Biochemist: This site on the bacterial cell division protein ZapC sets a strand and a helix side by side, mixing greasy side chains with acidic ones. How does a nanobody satisfy both kinds of chemistry?

The target is: MLTPSEQWTWHYCPQKDRLLLEIDDQLQFCSDLSGANLHSRIQQQPFSLEEAESYWRFHDALLPVISDDALRLELTLHALANRYRQLSAHKSWYFATQRSQDSGLYQLVQLQGKDTITALVVASDLECVECLLLEAGESLAGKLLARSTVIRVLRNRATPIEQDVNLARTA

The starting nanobody is: EVQLVESGGGLVQPGRSLTLSCAASGSISDLDVLGWYRQAPGKQRELVAAIILGFFLYADSVKGRFTISRDNAKNSIYLQMNSLRPEDTALYYCARADGAGSTDIYWGQGTQVTVSS

Structural biologist: The structures and outcomes here are all predictions, not measurements, and real binding may differ. Numbering is sequential along each chain, with no antibody scheme.

Biochemist: Take the nanobody's CDR2: phenylalanine 55 to glutamine with phenylalanine 56 to glutamate.

Structural biologist: Phe55 nestles among ZapC's Ile23, Leu27, Phe29, Leu73, Glu74 and Leu77. Phe56 lies against target Gln28 and Cys30, pairing backbones with Gln28. The candidate badly underperforms in silico, with no reliable placement. Polar groups probably cannot replace those rings, though the mutations aren't separated.

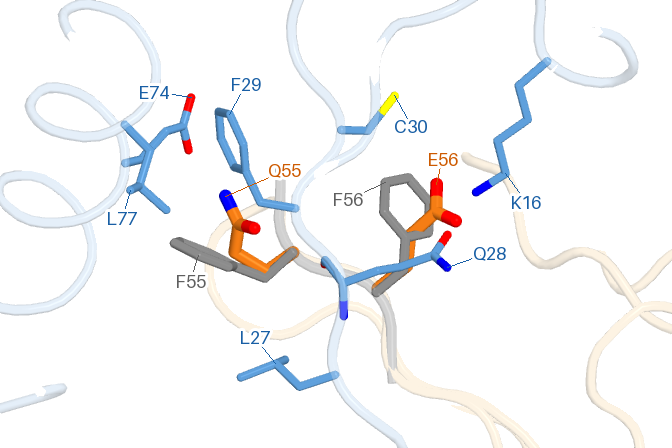
Phenylalanine 55 to glutamine and phenylalanine 56 to glutamate, overlaid on the earlier pose, with old side chains gray, new ones orange and target residues, including Phe29, blue. Throughout, dashed lines are the polar contacts of just the one model drawn; the text counts only contacts that most of the models share.

Biochemist: Glycine 54 to valine with leucine 57 to asparagine?

Structural biologist: Gly54's backbone hydrogen-bonds to ZapC's Cys30 and Glu74, while Leu57 touches its Gln26 and Leu27. The modelled interaction gets much weaker, and the pose is uncertain. Valine may crowd the site, or asparagine may sacrifice packing.

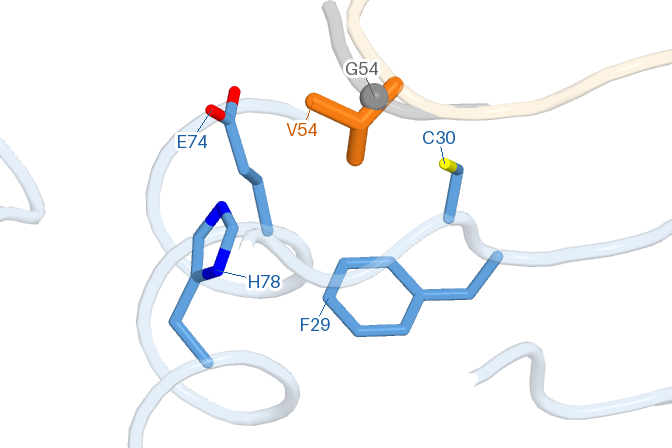
Glycine 54 to valine, near target Cys30 and Glu74.

Biochemist: Alanine 100 to valine, in CDR3?

Structural biologist: Ala100 has no consistent contact. The mutation is predicted to be very damaging. No dependable pose emerges, which the contacts don't explain.

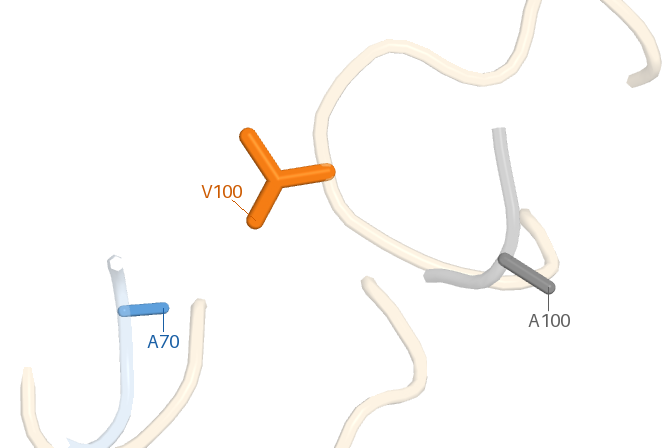
Alanine 100 to valine, overlaid on the earlier pose near target Ala70.

Biochemist: Phenylalanine 55 to threonine with tyrosine 58 to isoleucine?

Structural biologist: Phe55 occupies that hydrophobic patch, and Tyr58, also in CDR2, pairs backbones with ZapC's Gln26. This underperforms severely in silico and cannot be placed confidently. Threonine is plausibly too small for the patch, although isoleucine may contribute.

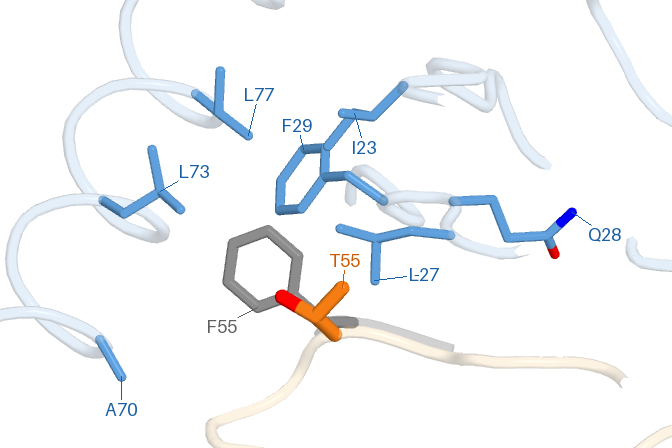
Phenylalanine 55 to threonine, overlaid on the earlier pose near target Ile23, Phe29 and Leu77.

Biochemist: Leucine 53 to valine?

Structural biologist: Leu53 reaches from CDR2 to Ala70, Leu71 and Glu74 on the target helix. The mutation is expected to hurt greatly. The pose becomes unreliable, perhaps because valine lacks that reach.

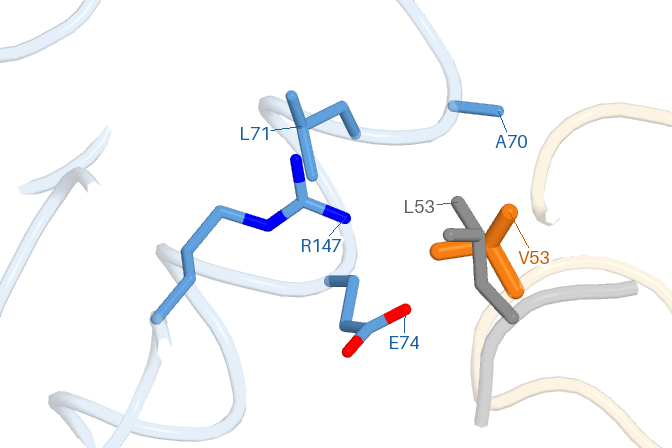
Leucine 53 to valine, overlaid on the earlier pose near target Ala70, Leu71 and Glu74.

Biochemist: Tyrosine 58 to alanine?

Structural biologist: Tyr58 has that backbone bond to target Gln26. Alanine outperforms it in silico, giving a new incumbent. The bond persists, so the ring seems dispensable, but the contacts leave the gain unexplained.

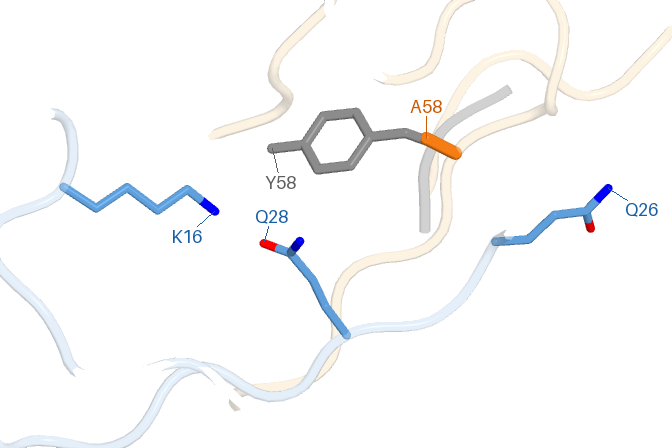
Tyrosine 58 to alanine, near target Gln26 and Gln28.

Biochemist: Glycine 54 to leucine with leucine 57 to threonine?

Structural biologist: Gly54 bonds to ZapC's Cys30 and Glu74, and Leu57 rests on its strand. The modelled interaction gets far weaker, without a trustworthy pose. Bulk at 54 is again a suspect, but threonine could share the blame.

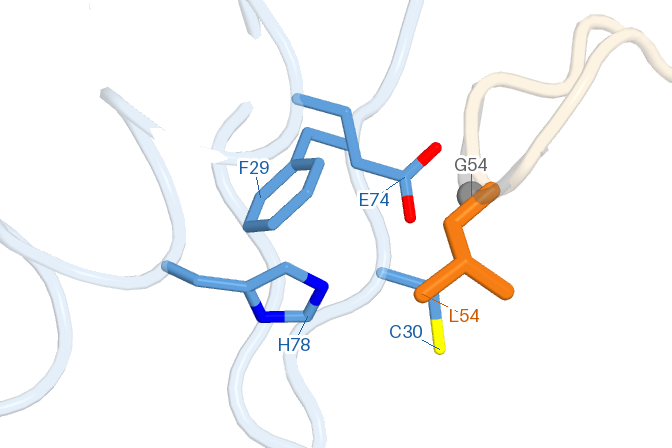
Glycine 54 to leucine, near target Phe29 and Glu74.

Biochemist: Glycine 54 to serine with glycine 101 to aspartate?

Structural biologist: Gly54 offers only backbone bonds, and Gly101 in CDR3 has no stable partner. The pair is predicted to be advantageous, and both carry forward. Ser54 keeps those bonds, touches ZapC's Phe29 and adds a hydrogen bond to its Glu74, although Phe56 loses packing against target Gln28. Asp101 finds no steady contact. A small hydroxyl beside a carboxylate is the likelier benefit, but this candidate doesn't isolate it.

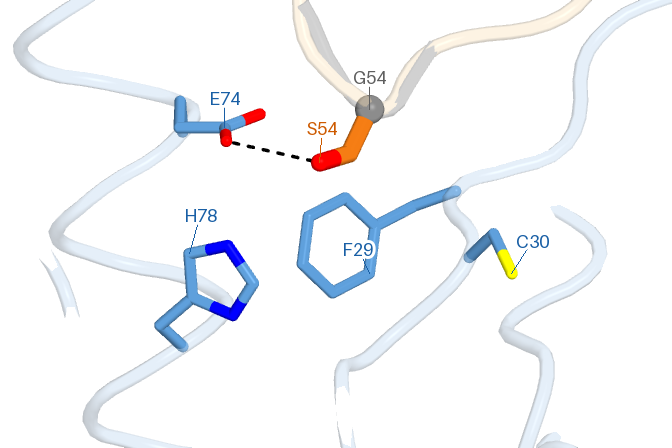
Glycine 54 to serine, near target Phe29, Cys30 and Glu74.

Biochemist: Leucine 57 to lysine with aspartate 98 to proline?

Structural biologist: Leu57 contacts ZapC's Gln26 and Leu27, while Asp98 in CDR3 touches nothing on the target consistently. The pair is predicted to be tolerated without gain, so the incumbent stays. Lys57 retains only Gln26, and Pro98 remains unengaged. Phe55 loses target Leu27 while Ser54 gains a hydrogen bond to target His78, possibly an even trade.

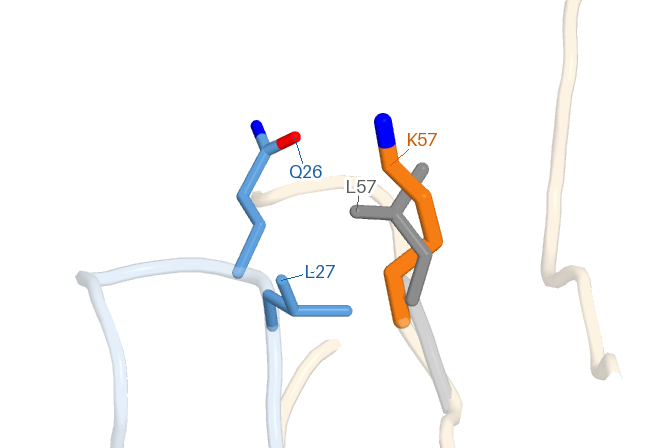
Leucine 57 to lysine, near target Gln26 and Leu27.

Biochemist: Leucine 31 to aspartate, in CDR1?

Structural biologist: Leu31 leans on Asp68 in a ZapC loop. The candidate underperforms in silico. That contact disappears, probably because aspartate is shorter and the two carboxylates repel.

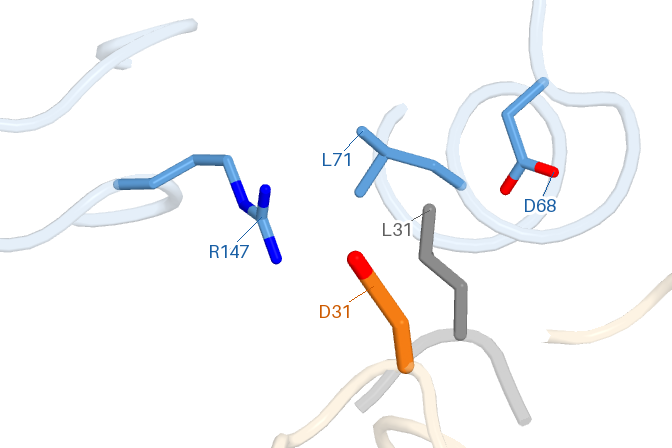
Leucine 31 to aspartate, near target Asp68 and Arg147.

Biochemist: Alanine 58 back to tyrosine, with alanine 100 to valine?

Structural biologist: Ala58 pairs backbones with target Gln26, and Ala100 lacks a steady partner. The modelled interaction gets stronger, making this the incumbent. Tyr58 keeps the bond, and Val100 just grazes target Ala70, which hardly explains the gain. Both residues fare worse in earlier comparisons, so their effects seem to depend on the surrounding sequence.

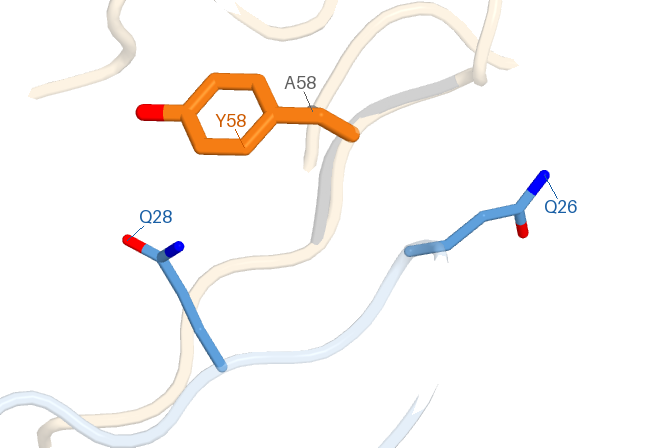
Alanine 58 to tyrosine, near target Gln26 and Gln28.

Biochemist: Isoleucine 52 to leucine with tyrosine 58 to phenylalanine?

Structural biologist: Ile52 in CDR2 brushes ZapC's Ala70, and Tyr58 bonds to its Gln26. The candidate roughly ties in silico, leaving the incumbent in place. Both contacts survive, suggesting that neither the exact branching at 52 nor the hydroxyl at 58 matters much.

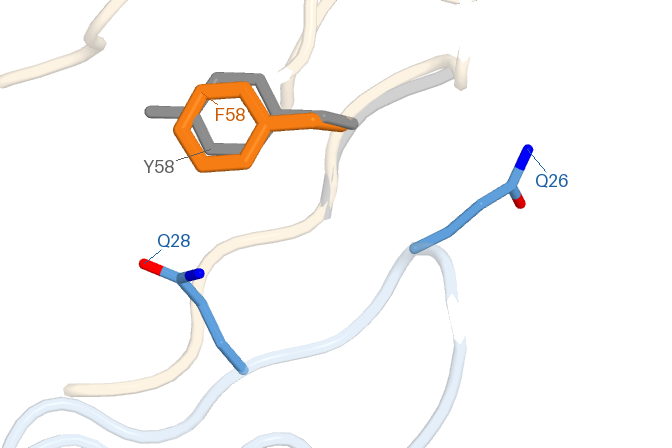
Tyrosine 58 to phenylalanine, near target Gln26 and Gln28.

Biochemist: Leucine 57 to lysine alone?

Structural biologist: Leu57 lies against target Gln26 and Leu27. The modelled interaction is about unchanged, and the incumbent stays. Both Lys57 and Phe55 lose Leu27, but lysine still touches Gln26, its methylenes presumably standing in for leucine.

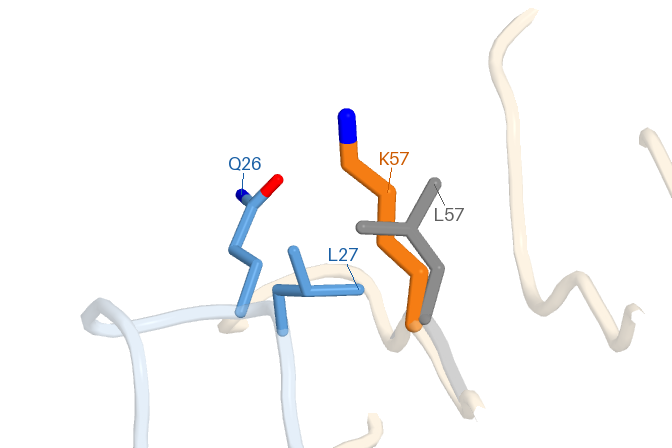
Leucine 57 to lysine, beside target Gln26 and Leu27.

Biochemist: Serine 54 back to glycine?

Structural biologist: Ser54 engages ZapC's Phe29, Cys30 and Glu74. Reverting is expected to hurt greatly. The backbone bonds remain, but the Phe29 packing and extra Glu74 bond vanish. This isolates serine's contribution and suggests those contacts account for it.

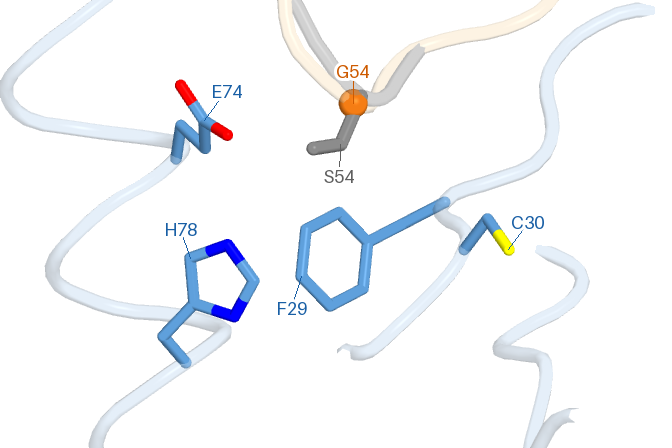
Serine 54 to glycine, near target Phe29 and Glu74.

Biochemist: Isoleucine 52 to glycine with serine 102 to asparagine?

Structural biologist: Ile52 only skims target Ala70, and Ser102 in CDR3 makes no lasting contact. The pair is predicted to be highly damaging, with no convincing placement. Direct contacts don't explain it, though glycine might loosen CDR2.

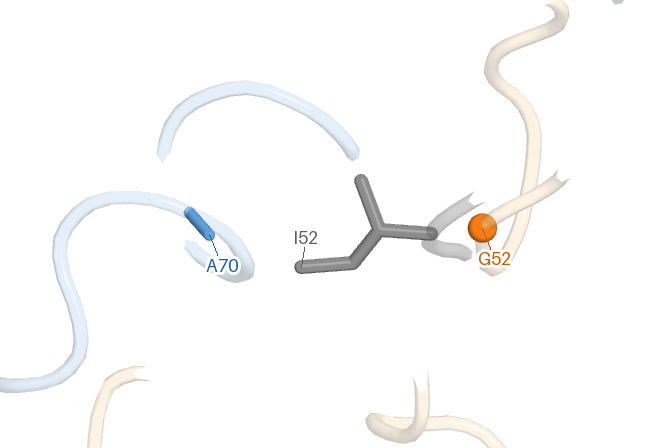
Isoleucine 52 to glycine, near target Ala70.

Biochemist: Leucine 53 to valine on this incumbent?

Structural biologist: Leu53 covers ZapC's Ala70, Leu71 and Glu74. The candidate underperforms heavily in silico. Val53 keeps only Glu74. Nanobody Asp30 loses its salt bridge to target Arg147, and Leu31 leaves target Asp68. Ser54 loses its backbone bond to Glu74, while gaining packing there and a bond to target His78, and Phe56 picks up target Lys16. The shorter side chain may shift the nanobody, pulling CDR1 away.

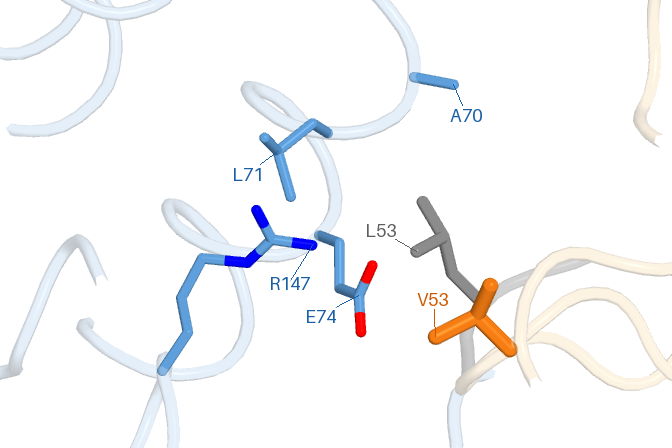
Leucine 53 to valine, near target Leu71, Glu74 and Arg147.

Biochemist: Which design comes out best?

Structural biologist: The one carrying glycine 54 to serine, alanine 100 to valine and glycine 101 to aspartate: EVQLVESGGGLVQPGRSLTLSCAASGSISDLDVLGWYRQAPGKQRELVAAIILSFFLYADSVKGRFTISRDNAKNSIYLQMNSLRPEDTALYYCARADGVDSTDIYWGQGTQVTVSS

It far outperforms the start in silico, with a confidently predicted interface.

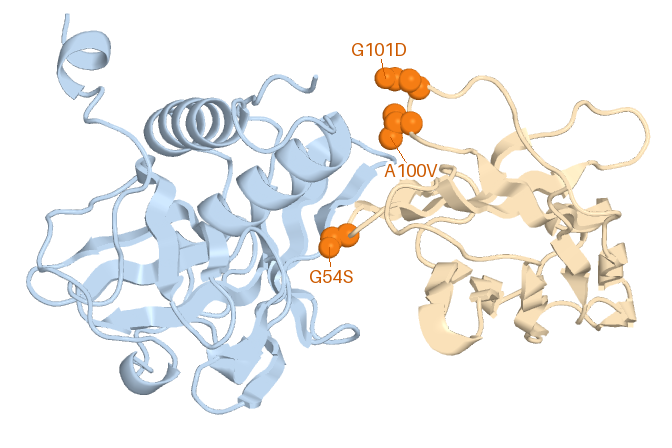
The whole final complex, with ZapC pale blue, the nanobody pale orange and side chains that differ from the start as orange spheres.

Biochemist: So what does ZapC want from a binder?

Structural biologist: The predictions favor a CDR2 that pairs backbones with the target strand while packing against the helix. The clearest preferences are leucine's reach at 53 and a small hydrogen-bonding serine at 54. Phenylalanines at 55 and 56 look worth keeping, though that evidence comes from paired mutations. Position 57 accepts leucine or lysine, and 58, which bonds through its backbone, accepts alanine or an aromatic ring depending on context.

Around this core, the favored design keeps hydrophobic Leu31 and salt bridges from Asp30 to target Arg147 and from framework Lys63 to target Glu22, although neither bridge is probed directly. The predictions argue against an acid at 31 or valine at 53 and, less conclusively, against bulk at 54, polar replacements at 55 and 56, and glycine at 52.